Designing an antibody Fv against an ArsR-type protein

The target is an HTH arsR-type domain-containing protein from Acrocarpospora: MPRVNAAPKQSPLEKSQEAQYISIFRALSEPLRLEILSLFDDEGRCACTHLEERLPISKSTISYHIKILYEAGLINIRKEGRFYHYDLRTDVFDYFVPDLLERVRGERSTRV

The starting antibody Fv, numbered sequentially along each chain: VH: EVKLQESGPSLVKPSQTLSLTCSVTGDSSRGGEWSWIRQFPGNRLEYMGFVTYSGETYYNPSLKSRISITRDTSKNQYYLDLNSVTTEDTAVYYCANLKKYYWGQGTTVTVSS VL: DIELTQSPATLSVTPGNSVSISCRASQSLQVIGTFHSLFWYQQKSHESPRLLIKYADKLMSGIPSRFSGSGSGTDFTLSINSVETEDLAVYFCQQGLEHPYTFGGGTKLEIK

Predicted structure:
């Protein structure tokens, strides 16, 4: 019995844009990662230690989720000594998912 | 409505310090980079530097020894000091926040003896 | 610094015709995928610059649809379809990829 494969999709530009959206939406489809984003300050910065203080999860779990956000292009990672700091790429959010950051940070701690 | 308004002297003598104020109304947001940009005669634009609400600064290396950008968060004002000016510093000076897409009206400064 | 080279320096056009203005960067302005950190401004006499297009291809709210932006990597184009007399201005590109931000030398659009 042959398996049915999905037909491939088309223009290189449209495929590239589709792949970028998929990566971004996968990164944003996790409630914990949305909570992480809500913990960035008004200048778009967050220390790893701040996440450790606010979230009931291990350093390794934080690192796992940070890597997903980083690989999607949504944050930058800076190492200052042995401490990690993260910066929102607010222009990437504005280009691909306008208004998302405002909604996430404005609705932090709300009942959903 | 957000309004950025530059103020300061229109004439400065060579070797003096050029000091300008940017007053921001209509936005109490703490985001973005509050910048100074100048436009020389002949239209060339130069990005000079920024200060953030928290006080972080960046200065264009072409100006680093002469430029200082500061702020007073209680007045929502941002300041440019440019030391040791010459006639080559004659320009229209704008304050701006390019991440929020704000531009001031600009103020013309002439450096002349 | 990232250098931006605009061409032509001056452009003269009859109303109703279309024009294109080129901006070439000394290095890629790609941020991620199709997102490029390139901006187009219009500056009329005695006015501050007005942002027309953000991120190379995103038309700002309130800007007439006869304006559009395109390009990728190092080569970008501002297009004005069916030029109108009020389009008399100097047009600038600006890169926002890295500090110091830089501007193109400008293109003066004259209306015949």
């Amino acid at each position: 019995m042959p398996r049915v494969n999905a037909a491939p999709k088309q223009s290189p530009l449209e495929k590239s844009q589709e792949a970028q959206y998929i990566s971004i939406f996968r990164a944003l489809s996790e409630p914990l990662r949305l909570e992480i984003l809500s913990l960035f300050d008004d200048e778009g910065r967050c220390a790893c230690t701040h996440l450790e203080e606010r979230l009931p999860i291990s350093k390794s779990t934080i690192s796992y989720h940070i890597k997903i956000l980083y690989e999607a292009g949504l944050i930058n990672i800076r190492k200052e000594g042995r401490f990690y700091h993260y910066d929102l790429r607010t222009d990437v959010f504005d280009y691909f998912v306008p208004d998302l950051l405002e909604r996430v940070r404005g609705e932090r701690s709300t009942r959903v | 409505e957000v309004k950025l308004q530059e103020s300061g002297p229109s004439l400065v003598k060579p070797s003096q310090t050029l000091s300008l104020t940017c007053s921001v109304t209509g936005d109490s947001s703490r985001g973005g980079e509050w910048s100074w940009i100048r436009q020389f005669p002949g239209n060339r634009l130069e990005y000079m530097g920024f200060v953030t609400y928290s006080g972080e600064t960046y200065y264009n290396p072409s100006l680093k020894s002469r430029i200082s950008i500061t702020r007073d968060t209680s007045k929502n004002q941002y300041y440019l000091d440019l030391n040791s000016v010459t006639t080559e510093d004659t320009a229209v000076y704008y304050c701006a926040n390019l991440k929020k897409y704000y531009w001031g009206q600009g103020t013309t400064v002439t450096v002349s003896s | 610094d990232i250098e931006l080279t605009q061409s032509p320096a001056t452009l003269s056009v009859t109303p109703g015709n279309s024009v294109s203005i080129s901006c070439r960067a000394s290095q890629s302005l790609q941020v991620i995928g199709t997102f490029h950190s390139l901006f187009w401004y219009q500056q009329k006499s005695h006015e501050s610059p007005r942002l027309l297009i953000k991120y190379a291809d995103k038309l700002m709210s309130g800007i007439p649809s006869r304006f559009s932006g395109s390009g990728s990597g190092t080569d970008f184009t501002l297009s004005i379809n069916s030029v109108e007399t009020e389009d008399l201005a100097v047009y600038f590109c600006q890169q926002g990829l890295e500090h110091p931000y830089t501007f193109g030398g400008g293109t003066k659009l004259e209306i015949k």

Every structure and binding effect described here is computed rather than measured.

1. Light-chain Val31 only grazes target Arg89 and Val92. With Val31Ile, is predicted binding tightened or loosened? Result: Loosened, by the look of it. Isoleucine brushes target Leu13, Arg89 and Asp91, the pose shifts, and light-chain Ile32 loses its packing against target Val92. The cost may come from disturbing that neighbour.

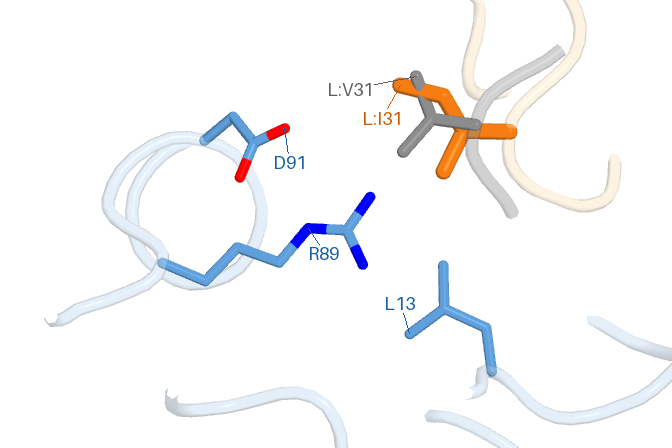
Light-chain Val31Ile in the new pose, with the old side chain gray, the new one orange, and target Leu13, Arg89 and Asp91 blue. Here and below, any dashes link polar atoms that lie close in one sampled model; the text counts only contacts that most of the models share.

2. Light-chain Lys54, a framework residue, forms a salt bridge with target Asp94. Is modelled binding better after Lys54Val, or not? Result: Not. It's far worse. No reliable pose emerges. Short, neutral valine cannot pair with aspartate, which probably explains the loss.

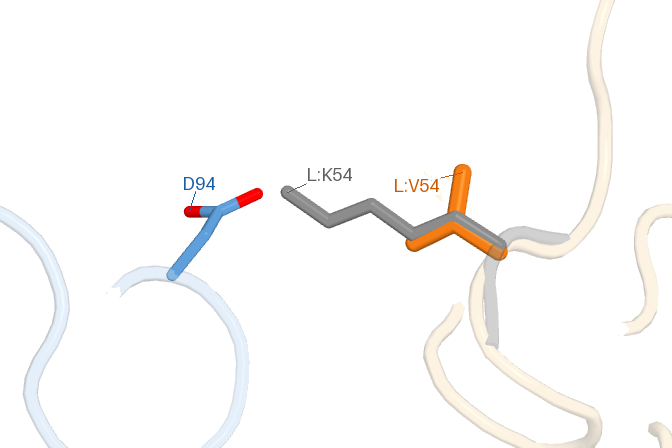
Light-chain Lys54Val overlaid on the parent's pose, with target Asp94.

3. Light-chain Lys54His puts histidine in place of that same partner of target Asp94. Is this variant expected to bind less or more avidly than the parent sequence? Result: Far less avidly. Again the antibody cannot be placed with confidence. Histidine is polar but shorter and mostly uncharged, suggesting that lysine's charge and reach matter.

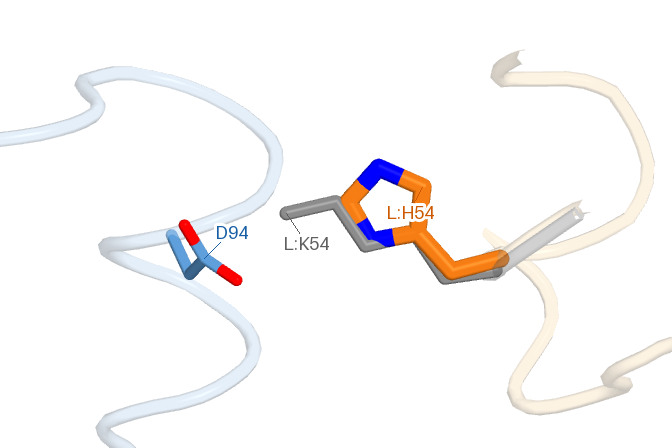
Light-chain Lys54His overlaid on the parent's pose, with target Asp94.

4. Heavy-chain Tyr53, in CDR-H2, makes marginal contact with Glu43 in a target loop. Does Tyr53Lys tighten or loosen computed binding? Result: It tightens it, and the replacement joins the parent sequence. Lysine also just skims Glu43, while the pose shifts and heavy-chain Thr52 and the backbone of heavy-chain Ser54 lose hydrogen bonds to it. These contacts don't explain the gain, though longer-range attraction to the acidic loop might.

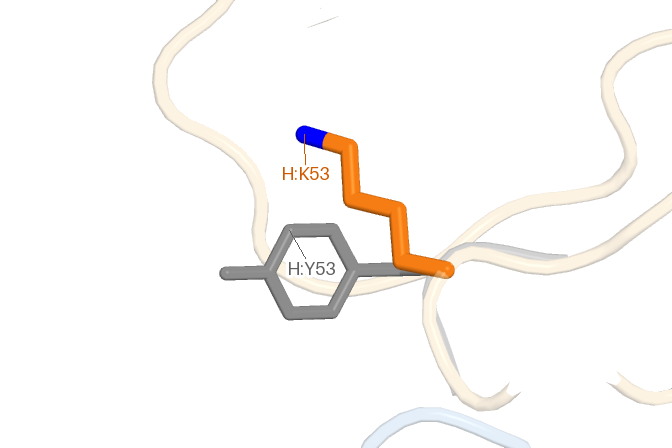
Heavy-chain Tyr53Lys in the new pose, with no target residue close enough to draw.

5. Light-chain Tyr55, in CDR-L2, lies against Asp91, Asp94 and Tyr95 on a target helix and hydrogen-bonds to Asp94. Is predicted binding better after Tyr55Ser? Result: No, it's far worse. There is no trustworthy pose to inspect. Serine keeps a hydroxyl, but presumably cannot cover the helix or reach as far as tyrosine.

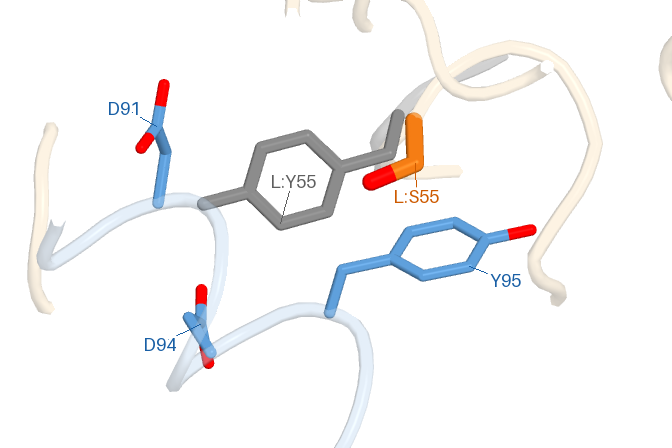
Light-chain Tyr55Ser overlaid on the parent's pose, with target Asp91, Asp94 and Tyr95.

6. Heavy-chain Thr52, in CDR-H2, now rests against target Glu43. Is the Thr52Asn variant predicted to bind less or more avidly than the parent sequence? Result: More avidly, so it is carried forward. Asparagine rests against the same residue in a shifted pose, and the contacts offer no clear reason for the improvement.

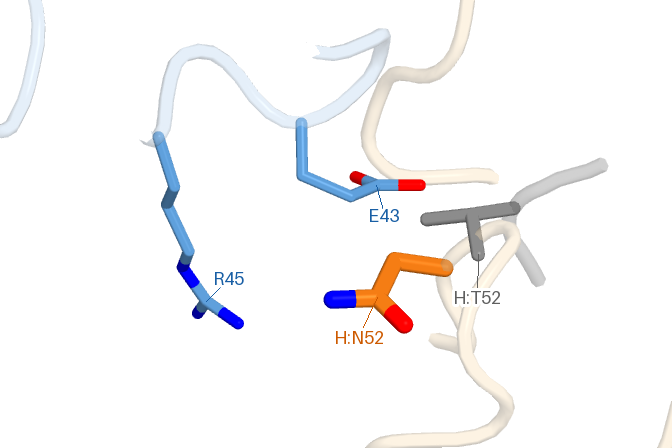
Heavy-chain Thr52Asn with target Glu43 and Arg45.

7. Heavy-chain Arg30, in CDR-H1, sits against target Asp42 and forms a salt bridge with it. With Arg30Tyr, is modelled binding tightened or loosened? Result: Seemingly neither, and arginine stays. Tyrosine instead meets target Thr90, Leu101 and Arg105. Either this packing offsets the lost bridge, or the bridge contributes little.

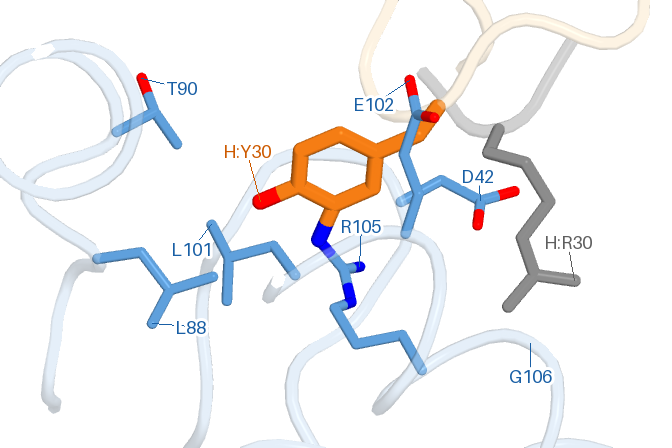
Heavy-chain Arg30Tyr with target residues including Asp42, Thr90, Leu101 and Arg105.

8. Light-chain Ile32, in CDR-L1, nestles against target Gln20 and Val92. Is computed binding better after Ile32Gln, or not? Result: Better, yes, and this becomes the parent sequence. Glutamine hydrogen-bonds to target Gln20 and the backbone of target Gly73, against which it also sits. The backbone of light-chain Gly33 gains a hydrogen bond to target Ser16, while light-chain Thr34 gains one to target Gln20 and contacts target Gln17. This polar network seems to outweigh the loss of the salt bridge from heavy-chain Arg30 to target Asp42.

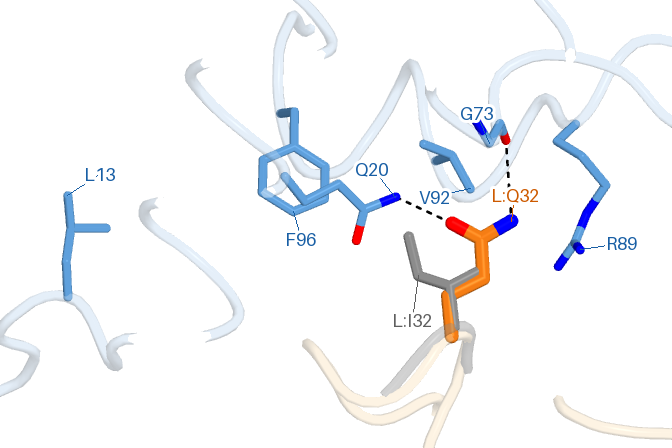
Light-chain Ile32Gln with target residues including Gln20, Gly73 and Val92.

9. Light-chain Val31 now lightly touches target Arg89 and Asp91. In this setting, is Val31Ile expected to make the antibody bind less or more avidly? Result: About equally avidly, so valine stays. Isoleucine makes fuller contact with Asp91, but light-chain Gly33 loses its bond to target Ser16. The contrast with step 1 suggests that this replacement's effect depends on its surroundings.

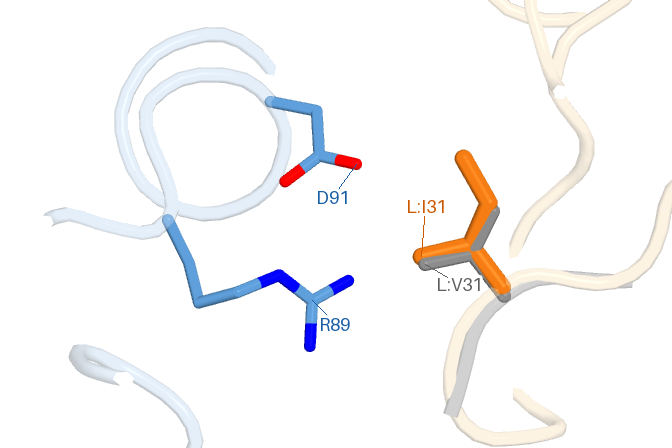
Light-chain Val31Ile with target Arg89 and Asp91.

10. Light-chain Phe35, in CDR-L1, covers target Asp91, Val92, Tyr95 and Phe96. Does Phe35Ile tighten or loosen predicted binding? Result: It loosens it. Isoleucine keeps all but Asp91, and the pose shifts. New hydrogen bonds form to target Gln17, Glu43 and Arg89, but light-chain Gln32 loses those to target Gln20 and Gly73. A broad ring probably seats the loop on this largely hydrophobic patch better than a branched side chain.

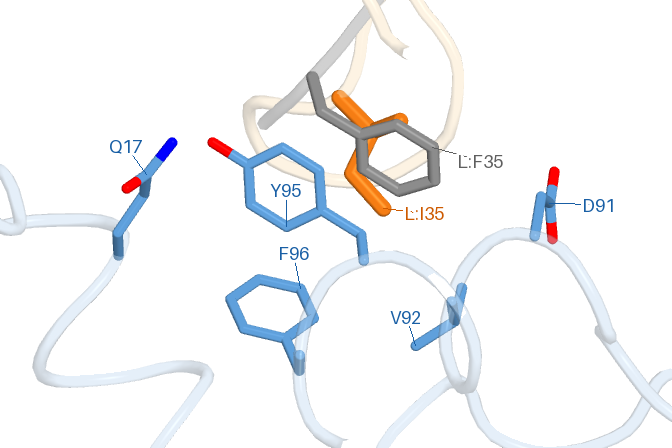
Light-chain Phe35Ile with target Gln17, Asp91, Val92, Tyr95 and Phe96.

11. Heavy-chain Ser54, in CDR-H2, now scarcely reaches target Glu43. Is modelled binding better after Ser54Ala? Result: Not better; essentially unchanged, and serine stays. Alanine makes the same faint contact, so the hydroxyl appears to add little in this pose.

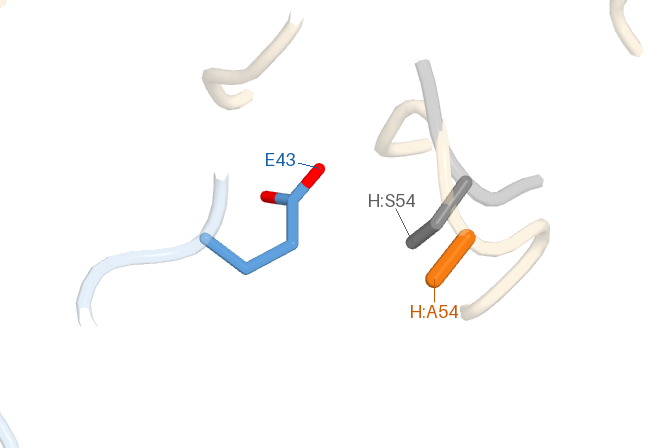
Heavy-chain Ser54Ala with target Glu43.

12. Light-chain Gln32 hydrogen-bonds to target Gln20 and the Gly73 backbone. Is the Gln32Tyr variant predicted to bind less or more avidly than the parent sequence? Result: Less avidly. Tyrosine bonds to target Gln20 and the Ala72 backbone, and leans on Gln20, Gly73 and Arg89. The pose shifts, restoring the heavy-chain Arg30 salt bridge but costing light-chain Gly33 and Thr34 their bonds to target Ser16 and Gln20. The bulkier ring may displace its neighbours.

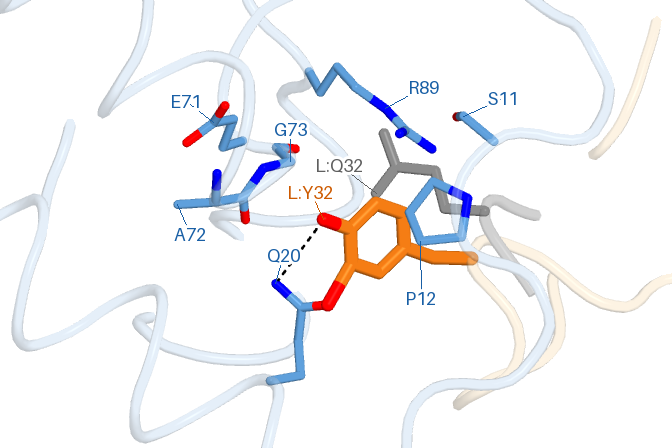
Light-chain Gln32Tyr with target residues including Gln20, Ala72, Gly73 and Arg89.

13. Light-chain Tyr55 still spans target Asp91, Asp94 and Tyr95, hydrogen-bonding to Asp94. With Tyr55Leu, is computed binding tightened or loosened? Result: Loosened. Leucine contacts target Asp91 and Val92 in a shifted pose. Despite new polar contacts elsewhere, heavy-chain Tyr101 loses its hydrogen bond to target Asp94, and light-chain Gln32 loses those to target Gln20 and Gly73. Hydrophobic bulk apparently does only part of tyrosine's job.

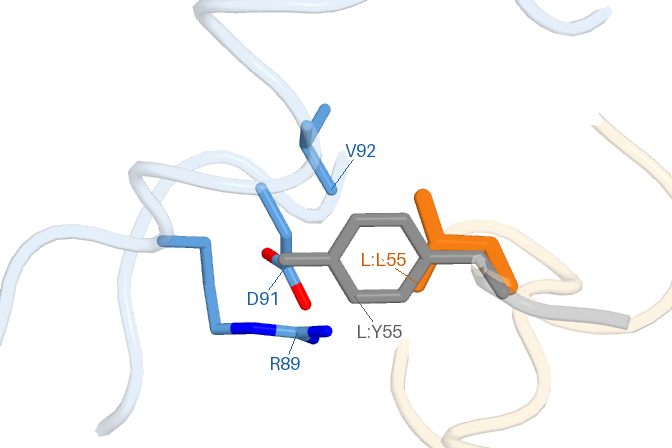
Light-chain Tyr55Leu in the new pose, with target Arg89, Asp91 and Val92.

14. Heavy-chain Lys99, in CDR-H3, just brushes target Thr90. Is predicted binding better after Lys99Leu, or not? Result: Not. It's far worse. Leucine finds no consistent target contact, the pose shifts, and light-chain Gln32 loses its bonds to target Gln20 and Gly73. Lysine's faint contact cannot explain so large a loss. It may support its loop's shape or complement the acidic target surface nearby.

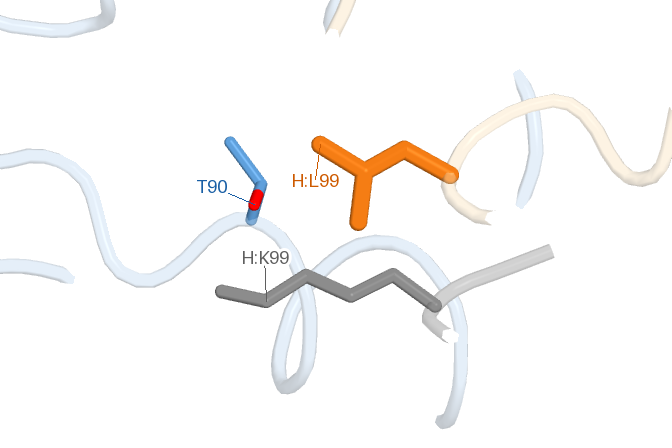
Heavy-chain Lys99Leu with target Thr90.

15. Light-chain Phe35 remains against target Asp91, Val92, Tyr95 and Phe96. Is the Phe35Asn variant expected to bind less or more avidly? Result: Far less avidly. No dependable pose is found. Small, polar asparagine probably gives up the hydrophobic contact that isoleucine partly preserves.

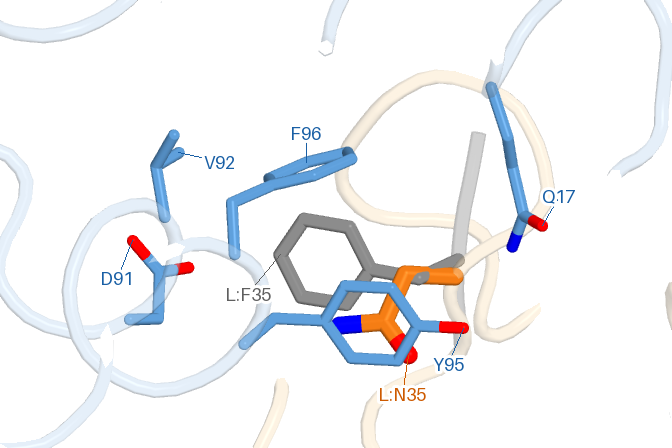
Light-chain Phe35Asn overlaid on the parent's pose, with target Gln17, Asp91, Val92, Tyr95 and Phe96.

16. Heavy-chain Glu56, in CDR-H2, forms a salt bridge with Arg45 on a target strand. With Glu56Trp, is modelled binding tightened or loosened? Result: Seemingly neither, so glutamate stays. Tryptophan only grazes Arg45, while light-chain His36 gains contact with target Leu13. The bridge may be dispensable, or the new contact may compensate.

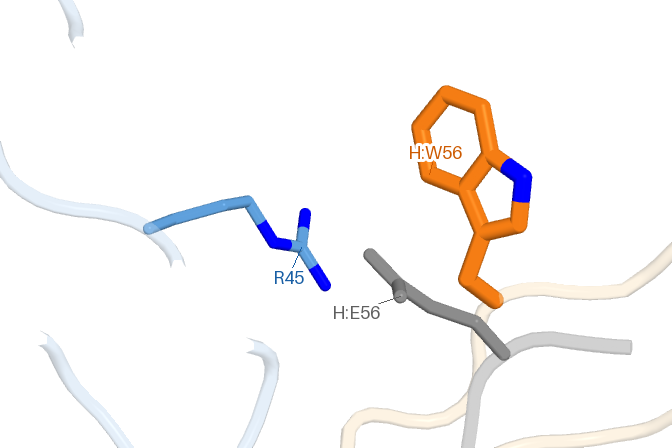
Heavy-chain Glu56Trp with target Arg45.

The best design combines heavy-chain Thr52Asn and Tyr53Lys with light-chain Ile32Gln. It has a confidently modelled interface and is predicted to bind far better than the start: VH: EVKLQESGPSLVKPSQTLSLTCSVTGDSSRGGEWSWIRQFPGNRLEYMGFVNKSGETYYNPSLKSRISITRDTSKNQYYLDLNSVTTEDTAVYYCANLKKYYWGQGTTVTVSS VL: DIELTQSPATLSVTPGNSVSISCRASQSLQVQGTFHSLFWYQQKSHESPRLLIKYADKLMSGIPSRFSGSGSGTDFTLSINSVETEDLAVYFCQQGLEHPYTFGGGTKLEIK

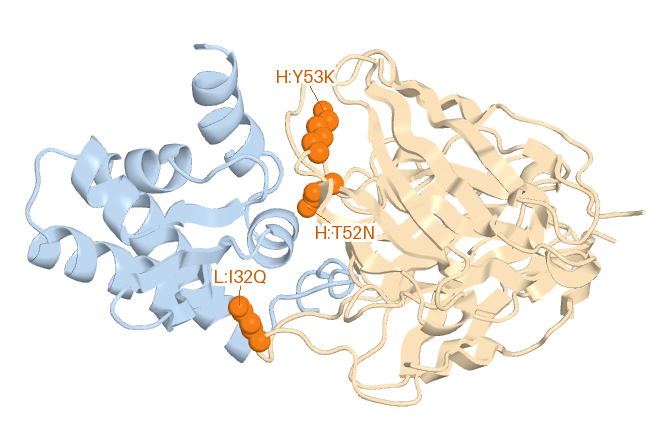
The final complex, with the target pale blue, the antibody pale orange and side chains that differ from the start as orange spheres.

What does this target want from a binder? The predictions favor a firm hold on the target helix spanning Asp91 to Phe96. That means an aromatic ring at light-chain position 35, tyrosine at light-chain 55, and lysine's long, positive side chain at light-chain 54. The last two engage target Asp94, as does heavy-chain Tyr101. Near target Gln20 and Gly73, they favor slim, polar glutamine at light-chain 32 over isoleucine or tyrosine.

On the heavy chain, the predictions favor asparagine at 52 and lysine at 53 and 99, although direct contacts don't show why. The salt bridges to target Asp42 and Arg45 look negotiable. The replacements to avoid are those that shrink the key aromatics, remove the charge of light-chain Lys54 or heavy-chain Lys99, or unsettle the hydrogen bonds between CDR-L1 and target Gln20 and Gly73.